# A nanobody against a Streptomyces immunity protein 35 domain

The starting design was a 126-residue nanobody, modelled with its long CDR3 loop lying across the target, an immunity protein 35 domain-containing protein from Streptomyces.

Target sequence: MISQNDAFDAARTFLAGTEAGRTYTIVLQPELSTEHPIAWLVRFDSQEHLDTGDFTKAPFTRLVVVPKNGSAAHFPPSHLPVAEYLDRVARGEWPPNKA

Starting nanobody: EVQLVESGGGLVQPGGSLRLSCAASGRLSRFNLTAWYRQAPGKGRELVAGITGSGTASYADSVKGRFTISRDNAKNTLYLQMNSLRPEDTAVYYCAAEYFEIIRTGGSYIVYSQYWGQGTLVTVSS

Predicted structure:
């Protein structure tokens, strides 16, 4: 099981390899991040957006899922609330056709 | 669950206008941010314009003064009025919506969801 600090490190490493990390100065936001039973939910923004209030200077997706079991950090799927996604993963019901 | 469906794309001559619509199957007013993105062939998806739940709009520099985003909560529809179109505006246009809130009463948890439409093609060519 990974700690909160480990989760933030994993999120930073994951984001560095994404378009968002190549385009923006990534700032993790611990005060807007929280724990789910099976994952850490790490909120982030761009310094460019934080400095200007201009959301055209931020990526649209600003949340990373870091599984507590050490699986790869990833962006949550679209078209599903993140809590429902994690509940399905916890029940072994993700991806949907696996059930 | 919310579905977003774009319409209004098509072929238009340079200098022309188009109005894109994005119909939401759920309550559009629930989202803190709704936006239009576009993707030209061989390029990444880029933000065109966005509007917050409070009505604050922001625009990419390349479209300021030519494009206007608006939201009609009664019709659950997001609009992009595109004037003075240029060949460089040719792209597939996508509607997107995001909700994020952290709830701290009774413990802390995140409410987060994100939705994208399938896109509508805009071609600006003589």
């Amino acid at each position: 099981m990974i700690s909160q600090n480990d989760a933030f490190d994993a999120a930073r490493t994951f984001l560095a390899g994404t378009e968002a990390g190549r385009t923006y100065t990534i700032v993790l936001q611990p005060e807007l991040s929280t724990e789910h039973p099976i994952a850490w939910l790490v909120r982030f923004d761009s310094q460019e957006h934080l400095d200007t209030g201009d959301f055209t200077k931020a990526p649209f997706t600003r949340l990373v899922v870091v599984p507590k079991n050490g699986s790869a950090a990833h962006f949550p799927p679209s078209h599903l609330p993140v809590a429902e996604y994690l509940d399905r993963v916890a029940r072994g019901e993700w991806p949907p056709n696996k059930a | 669950e919310v579905q977003l469906v774009e319409s209004g794309g098509g072929l238009v001559q340079p200098g022309g206008s188009l109005r894109l619509s994005c119909a939401a199957s759920g309550r559009l007013s629930r989202f803190n941010l709704t936006a239009w993105y576009r993707q030209a062939p061989g390029k990444g998806r880029e933000l065109v314009a966005g509007i917050t739940g409070s009505g604050t709009a922001s625009y990419a520099d390349s479209v300021k003064g030519r494009f206007t985003i608006s939201r009609d909560n009664a019709k659950n529809t997001l609009y992009l009025q595109m004037n003075s179109l240029r060949p460089e505006d040719t792209a597939v246009y996508y509607c997107a919506a995001e909700y994020f809130e952290i709830i701290r009463t009774g413990g802390s948890y995140i409410v987060y969801s994100q939705y994208w439409g399938q896109g509508t093609l805009v071609t600006v060519s003589s």

All structures and outcomes here were computed rather than measured. Numbering runs sequentially along each chain, not by an antibody scheme.

The binder gathered Leu33, Tyr37, Ala96 and Trp116 around target Phe60, and Leu33, Leu47, Thr52 and Ser58 around target Phe55. In CDR3, Glu98 formed salt bridges with target Arg43 and Arg62, while Ile110 and Tyr112 covered a hydrophobic patch around target Leu63. Binder Tyr112 and Gln114 made main-chain hydrogen bonds with target Val82 and His79, respectively.

## Round 1

The binder received glycine 50 to serine, tyrosine 59 to aspartate, alanine 96 to serine and isoleucine 110 to valine. The predicted outcome was a large decline from the start.

No reliable complex emerged. Ala96 had rested against target Phe60, and Ile110 against target Thr34, Leu41 and Leu63, so lost hydrophobic packing may have contributed.

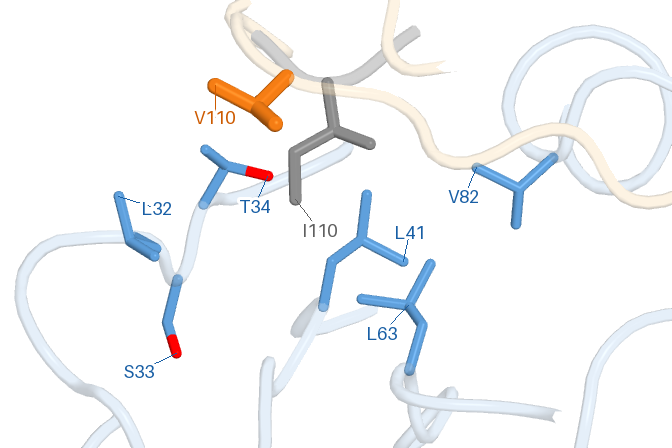
Isoleucine 110 to valine near target Thr34, Leu41 and Leu63, with the old side chain gray, the new orange and the target blue. Dashes in these pictures mark polar contacts in a single prediction; the text counts only contacts that most of the models share.

## Round 2

Leucine 33 to isoleucine, threonine 56 to serine, tyrosine 59 to glutamine and tyrosine 112 to valine were predicted to underperform the start badly.

The binder's placement became uncertain. Valine probably could not span target Leu63, Pro76 and Val82 as the tyrosine ring had.

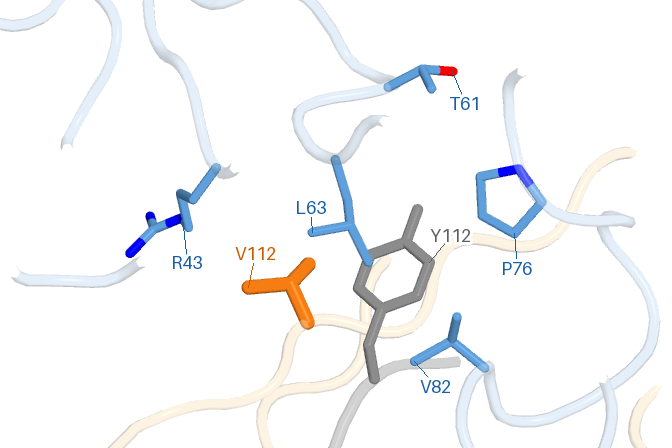
Tyrosine 112 to valine near target Leu63, Pro76 and Val82.

## Round 3

The likely effect of glutamate 98 to aspartate and tyrosine 112 to tryptophan was much weaker modelled binding.

With no trustworthy structure, I could only infer that the shorter acid reached the target's arginines poorly, or that the indole crowded the patch at target Leu63.

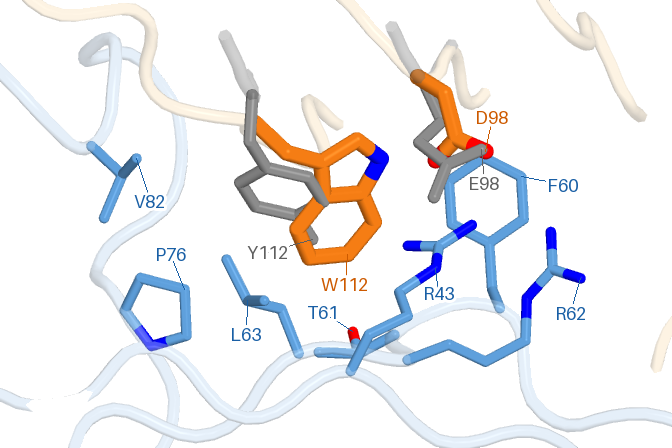
Tyrosine 112 to tryptophan and glutamate 98 to aspartate, overlaid on the earlier pose near target Arg43, Arg62 and Leu63.

## Round 4

Glutamate 98 to glycine and tyrosine 112 to isoleucine were expected to weaken binding greatly.

These removed both the acid facing the target's arginines and the ring on target Pro76. No dependable model showed which loss mattered.

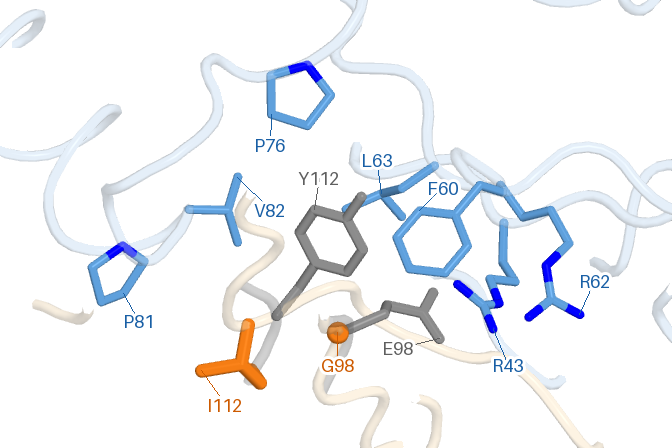
Tyrosine 112 to isoleucine and glutamate 98 to glycine, overlaid on the earlier pose near target Arg43, Arg62 and Pro76.

## Round 5

With glutamate 98 to phenylalanine, serine 108 to arginine, tyrosine 109 to serine and isoleucine 110 to phenylalanine in place, predicted binding fell steeply.

The binder found no clear position. Either new ring might have been too bulky, one beside target Phe60 and the other beside target Leu63.

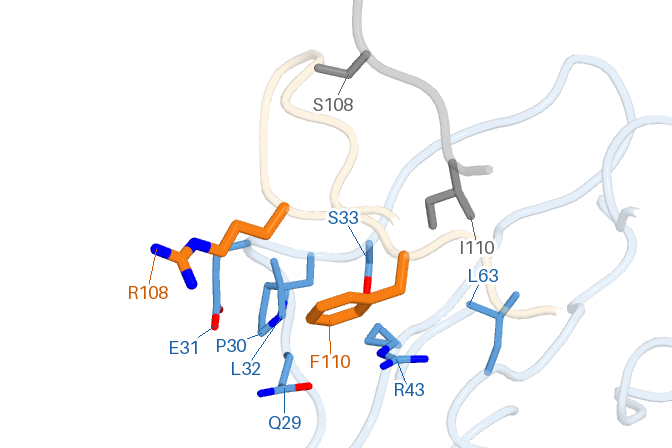
Isoleucine 110 to phenylalanine and serine 108 to arginine, overlaid on the earlier pose near target Glu31, Arg43 and Leu63.

## Round 6

The binder received serine 58 to glycine and valine 111 to lysine. The predicted outcome was an improvement, and this became the current lead.

Ser58 had pressed against target Phe55 and Thr56, which glycine only brushed, and position 111 made no lasting contact before or after. Binder Gln114 gained target Ser78, but Glu98 lost its bridge to target Arg62, and Glu1 approached the like-charged target Glu84. These contacts did not readily explain the gain.

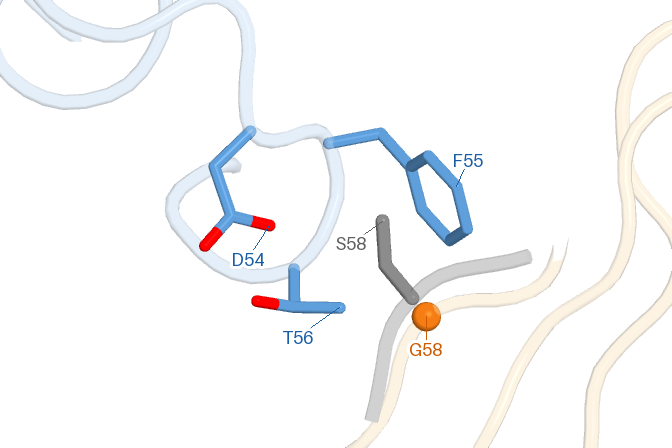
Serine 58 to glycine near target Asp54, Phe55 and Thr56.

## Round 7

Glycine 58 to serine, phenylalanine 100 to tyrosine, threonine 105 to serine and glutamine 114 to glutamate were predicted to fall far short of the current lead.

Ser58 regained target Phe55, Tyr100 stayed against target Arg43, and Glu114 kept the hydrogen bonds to target Thr61 and His79. However, binder Ile110 lost target Leu41 and Leu63. That loss, or a new charge beside target Phe60, may have been costly.

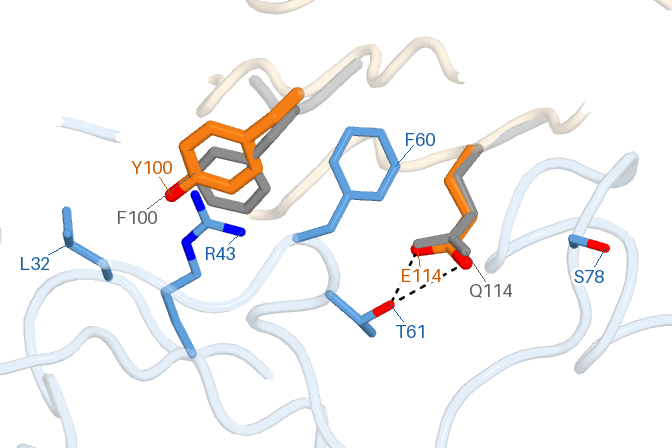
Glutamine 114 to glutamate and phenylalanine 100 to tyrosine near target Arg43, Phe60 and Thr61.

## Round 8

The likely effect of glycine 50 to isoleucine, tyrosine 59 to serine, alanine 97 to tryptophan and phenylalanine 100 to tryptophan was much weaker computed binding.

Ile50 added packing against target Phe55 and Thr56, and Trp100 still met target Arg43. But binder Glu98 switched its bridge from target Arg43 to Arg62, and Arg104 lost its hydrogen bond to target Glu31, suggesting that the added bulk displaced CDR3.

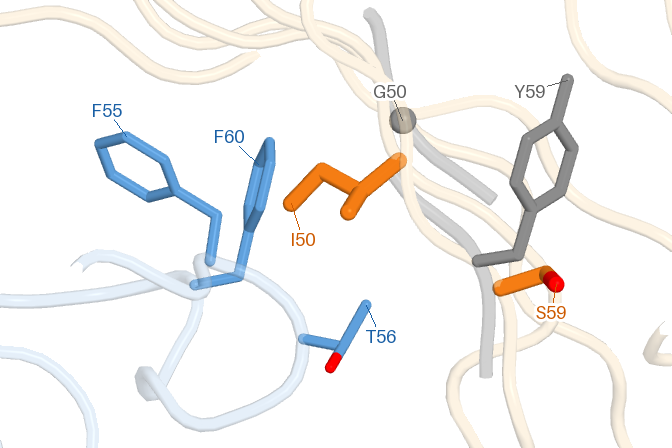
Glycine 50 to isoleucine and tyrosine 59 to serine near target Phe55 and Thr56.

## Round 9

Arginine 104 to proline and glutamine 114 to phenylalanine were expected to weaken binding sharply.

Proline gave up the hydrogen bond to the backbone of target Glu31. Phe114 spread onto target Pro76 and Pro77 but could not hydrogen-bond to target Thr61. The extra packing apparently did not repay the polar losses.

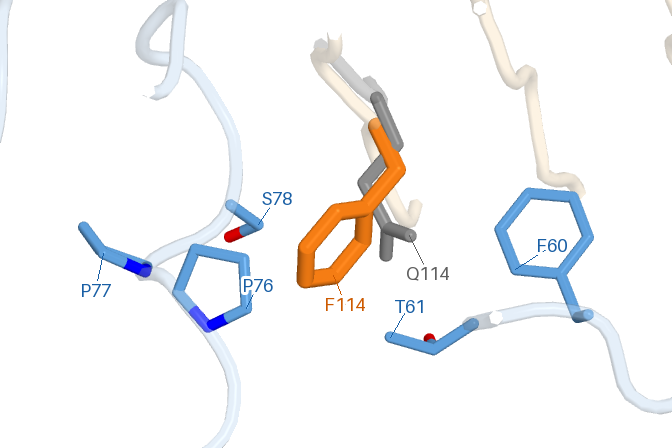
Glutamine 114 to phenylalanine near target Thr61, Pro76 and Pro77.

## Round 10

With alanine 96 to valine and isoleucine 110 to glutamine in place, predicted binding fell a long way.

Although larger, Val96 only grazed target Phe60. Gln110 gained a hydrogen bond to target Thr34 but put an amide against target Leu41 and Leu63, probably poor compensation for shedding its water.

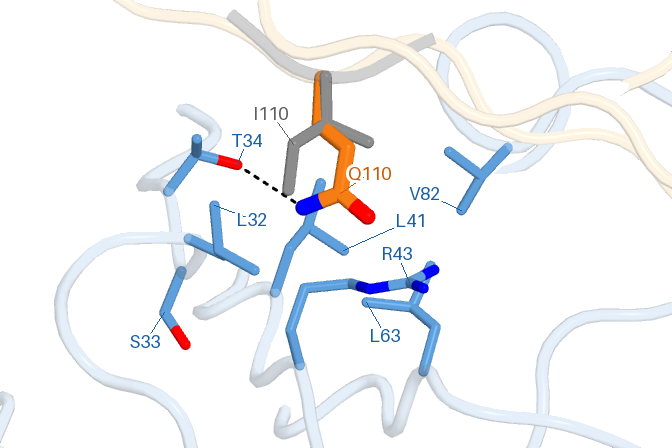
Isoleucine 110 to glutamine near target Thr34, Leu41 and Leu63.

## Round 11

The binder received serine 108 to arginine, tyrosine 109 to methionine, tyrosine 112 to asparagine and serine 113 to isoleucine. The predicted outcome was a severe decline.

The complex was poorly defined. Small, polar asparagine seemed ill suited to replace a ring on target Leu63 and Val82.

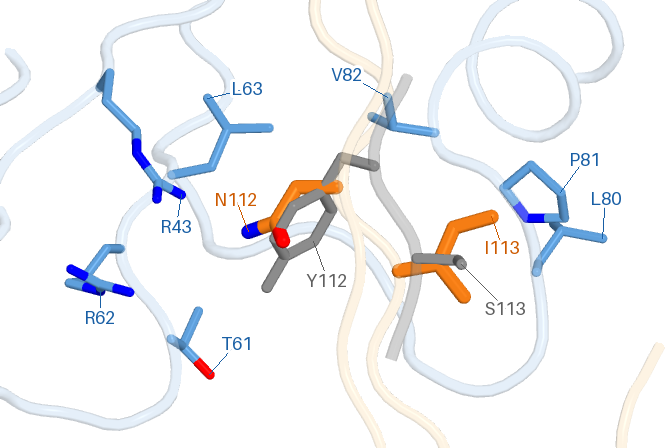
Tyrosine 112 to asparagine and serine 113 to isoleucine, overlaid on the earlier pose near target Leu63, Pro81 and Val82.

## Round 12

Glycine 50 to alanine, isoleucine 102 to proline, arginine 104 to lysine and tyrosine 115 to isoleucine were predicted to trail the current lead by far.

No convincing arrangement appeared. The three replaced CDR3 residues had contacted target Leu32, Glu31 and His79, respectively, so several supports may have gone together.

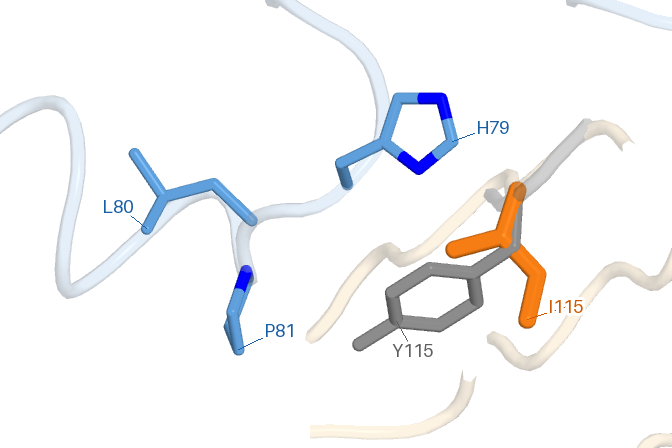
Tyrosine 115 to isoleucine, overlaid on the earlier pose near target His79 and Leu80.

## Round 13

The likely effect of alanine 96 to leucine, glutamate 98 to valine, arginine 104 to histidine and serine 108 to threonine was far weaker modelled binding.

The placement was unreliable. Leucine may have crowded target Phe60, and histidine may have lacked arginine's reach to target Glu31.

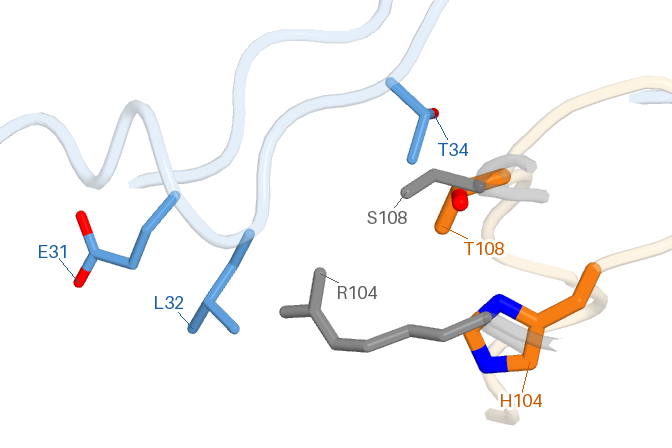
Serine 108 to threonine and arginine 104 to histidine near target Glu31 and Thr34.

## Round 14

Leucine 33 to phenylalanine, threonine 52 to serine, glycine 58 to aspartate and tyrosine 115 to asparagine were expected to weaken binding heavily.

The first three positions had bordered target Phe55, whose seat was perhaps disrupted, though the model was too uncertain to show it.

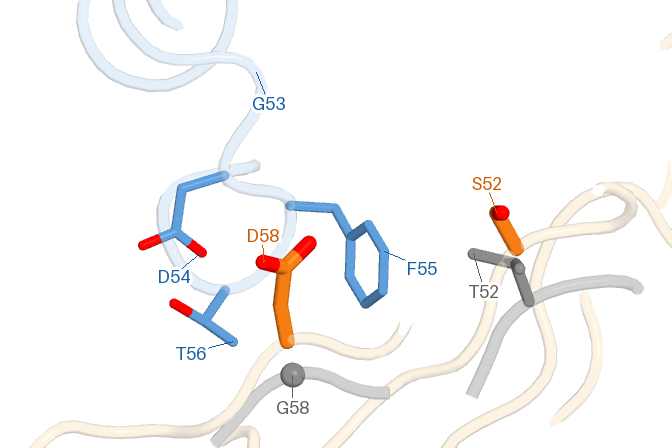
Glycine 58 to aspartate and threonine 52 to serine near target Asp54 and Phe55.

## Round 15

With leucine 33 to tryptophan and tyrosine 109 to serine in place, predicted binding dropped sharply.

No secure fit was found. Tyr109 had only skimmed target Thr34, whereas Leu33 had met both target Phe55 and Phe60, so I suspected the bulky tryptophan.

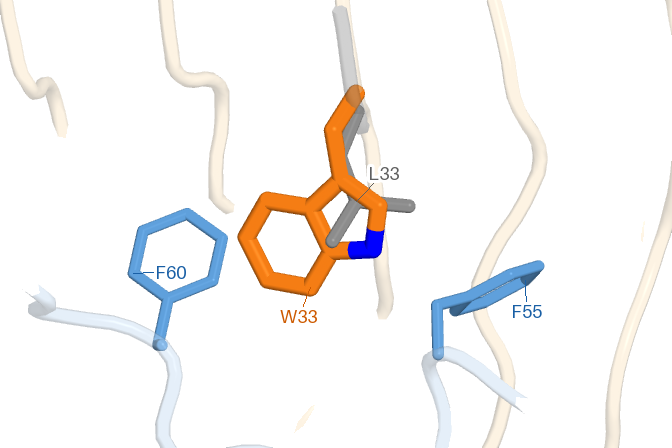
Leucine 33 to tryptophan, overlaid on the earlier pose near target Phe55 and Phe60.

## Round 16

The binder received phenylalanine 100 to leucine, isoleucine 102 to glutamate, serine 108 to asparagine and tyrosine 115 to histidine. The predicted outcome was a large decline.

The interface could not be modelled reliably. One plausible cost was a charge where Ile102 had touched the nonpolar target Leu32.

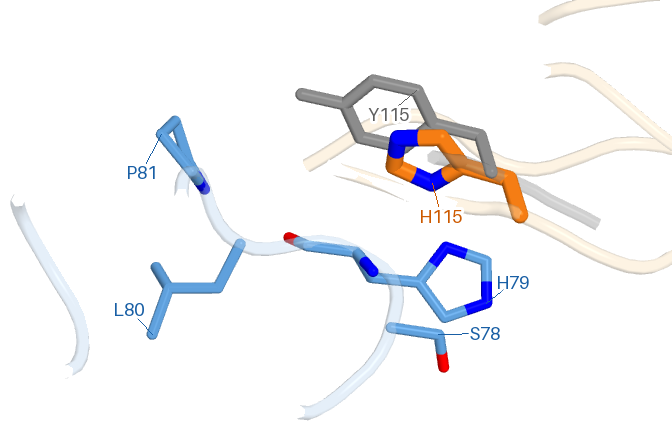
Tyrosine 115 to histidine near target His79 and Leu80.

## Round 17

Glutamate 98 to arginine, phenylalanine 100 to methionine, isoleucine 102 to valine and serine 113 to alanine were predicted to outperform the current lead, and all four were kept.

Arg98 traded the salt bridge with target Arg43 for a hydrogen bond to the backbone of target Phe60, and lay against target Arg62 despite their like charges. Flexible Met100 contacted both target arginines, Val102 retained target Leu32, and Ala113 settled against target Pro81.

Binder Tyr112 gained a hydrogen bond to the backbone of target Arg62, while Gln114 lost target Phe60 and its main-chain bond with target His79. A closer overall fit perhaps outweighed the repulsion, but no single mutation could be credited.

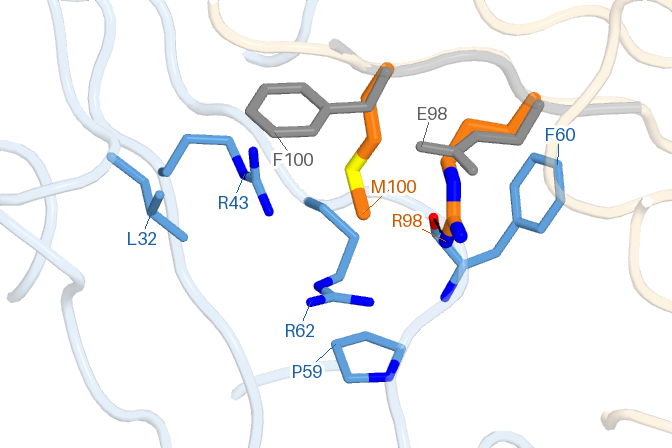
Glutamate 98 to arginine and phenylalanine 100 to methionine near target Arg43, Phe60 and Arg62.

## Round 18

The likely effect of threonine 105 to serine and serine 108 to arginine was little change in predicted binding, so the current lead stood.

Position 105 still made no stable contact. Ser108 had lightly touched target Thr34 and Glu35, whereas Arg108 hydrogen-bonded to target Glu31, Ser33 and Thr34. Ordering and desolvating the long side chain may have cancelled that benefit.

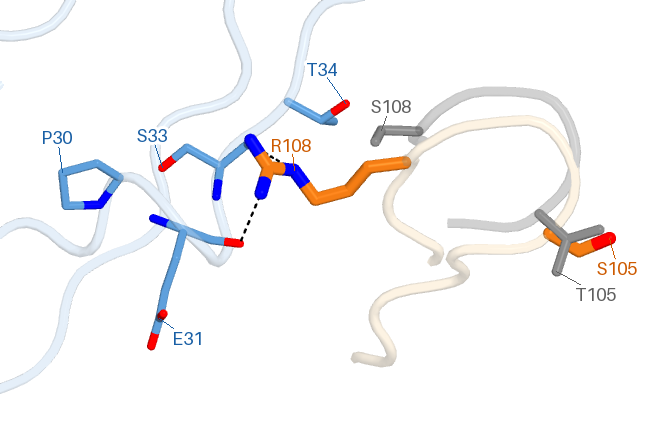
Serine 108 to arginine and threonine 105 to serine near target Glu31, Ser33 and Thr34.

## The final design and the target's preferences

The best design came from round 17 and carried Gly58, Arg98, Met100, Val102, Lys111 and Ala113. Its interface was confidently modelled, and it was predicted to bind far better than the start.

Final nanobody: EVQLVESGGGLVQPGGSLRLSCAASGRLSRFNLTAWYRQAPGKGRELVAGITGSGTAGYADSVKGRFTISRDNAKNTLYLQMNSLRPEDTAVYYCAARYMEVIRTGGSYIKYAQYWGQGTLVTVSS

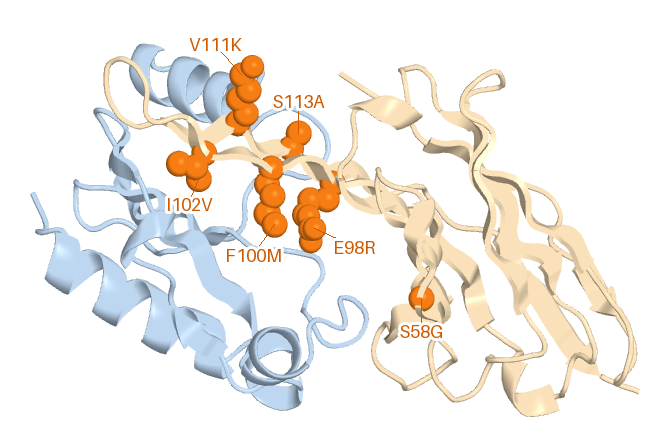
The final complex, with the target pale blue, the binder pale orange and side chains that differ from the start as orange spheres.

Because mutations always came in groups, each position's preference remained an inference. The predictions favored a snug hydrophobic seat for target Phe55 and Phe60, built from binder Leu33, Tyr37, Thr52 and Trp116, with small residues at 50, 58 and 96.

In CDR3 they favored isoleucine at 110 and tyrosine at 112, whose ring covered target Leu63, Pro76 and Val82. Every variant replacing either fared far worse. They also favored an aliphatic residue at 102 against target Leu32, Ala113 against target Pro81, Tyr115 against target His79, and hydrogen-bonding Arg104 and Gln114 facing target Glu31 and Thr61. Target Arg43 and Arg62 needed no acidic partner, since the best design met them with Arg98 and Met100.

The predictions argued against extra bulk around the target's two phenylalanines, polar groups on its hydrophobic patches, and trading established hydrogen bonds for more packing.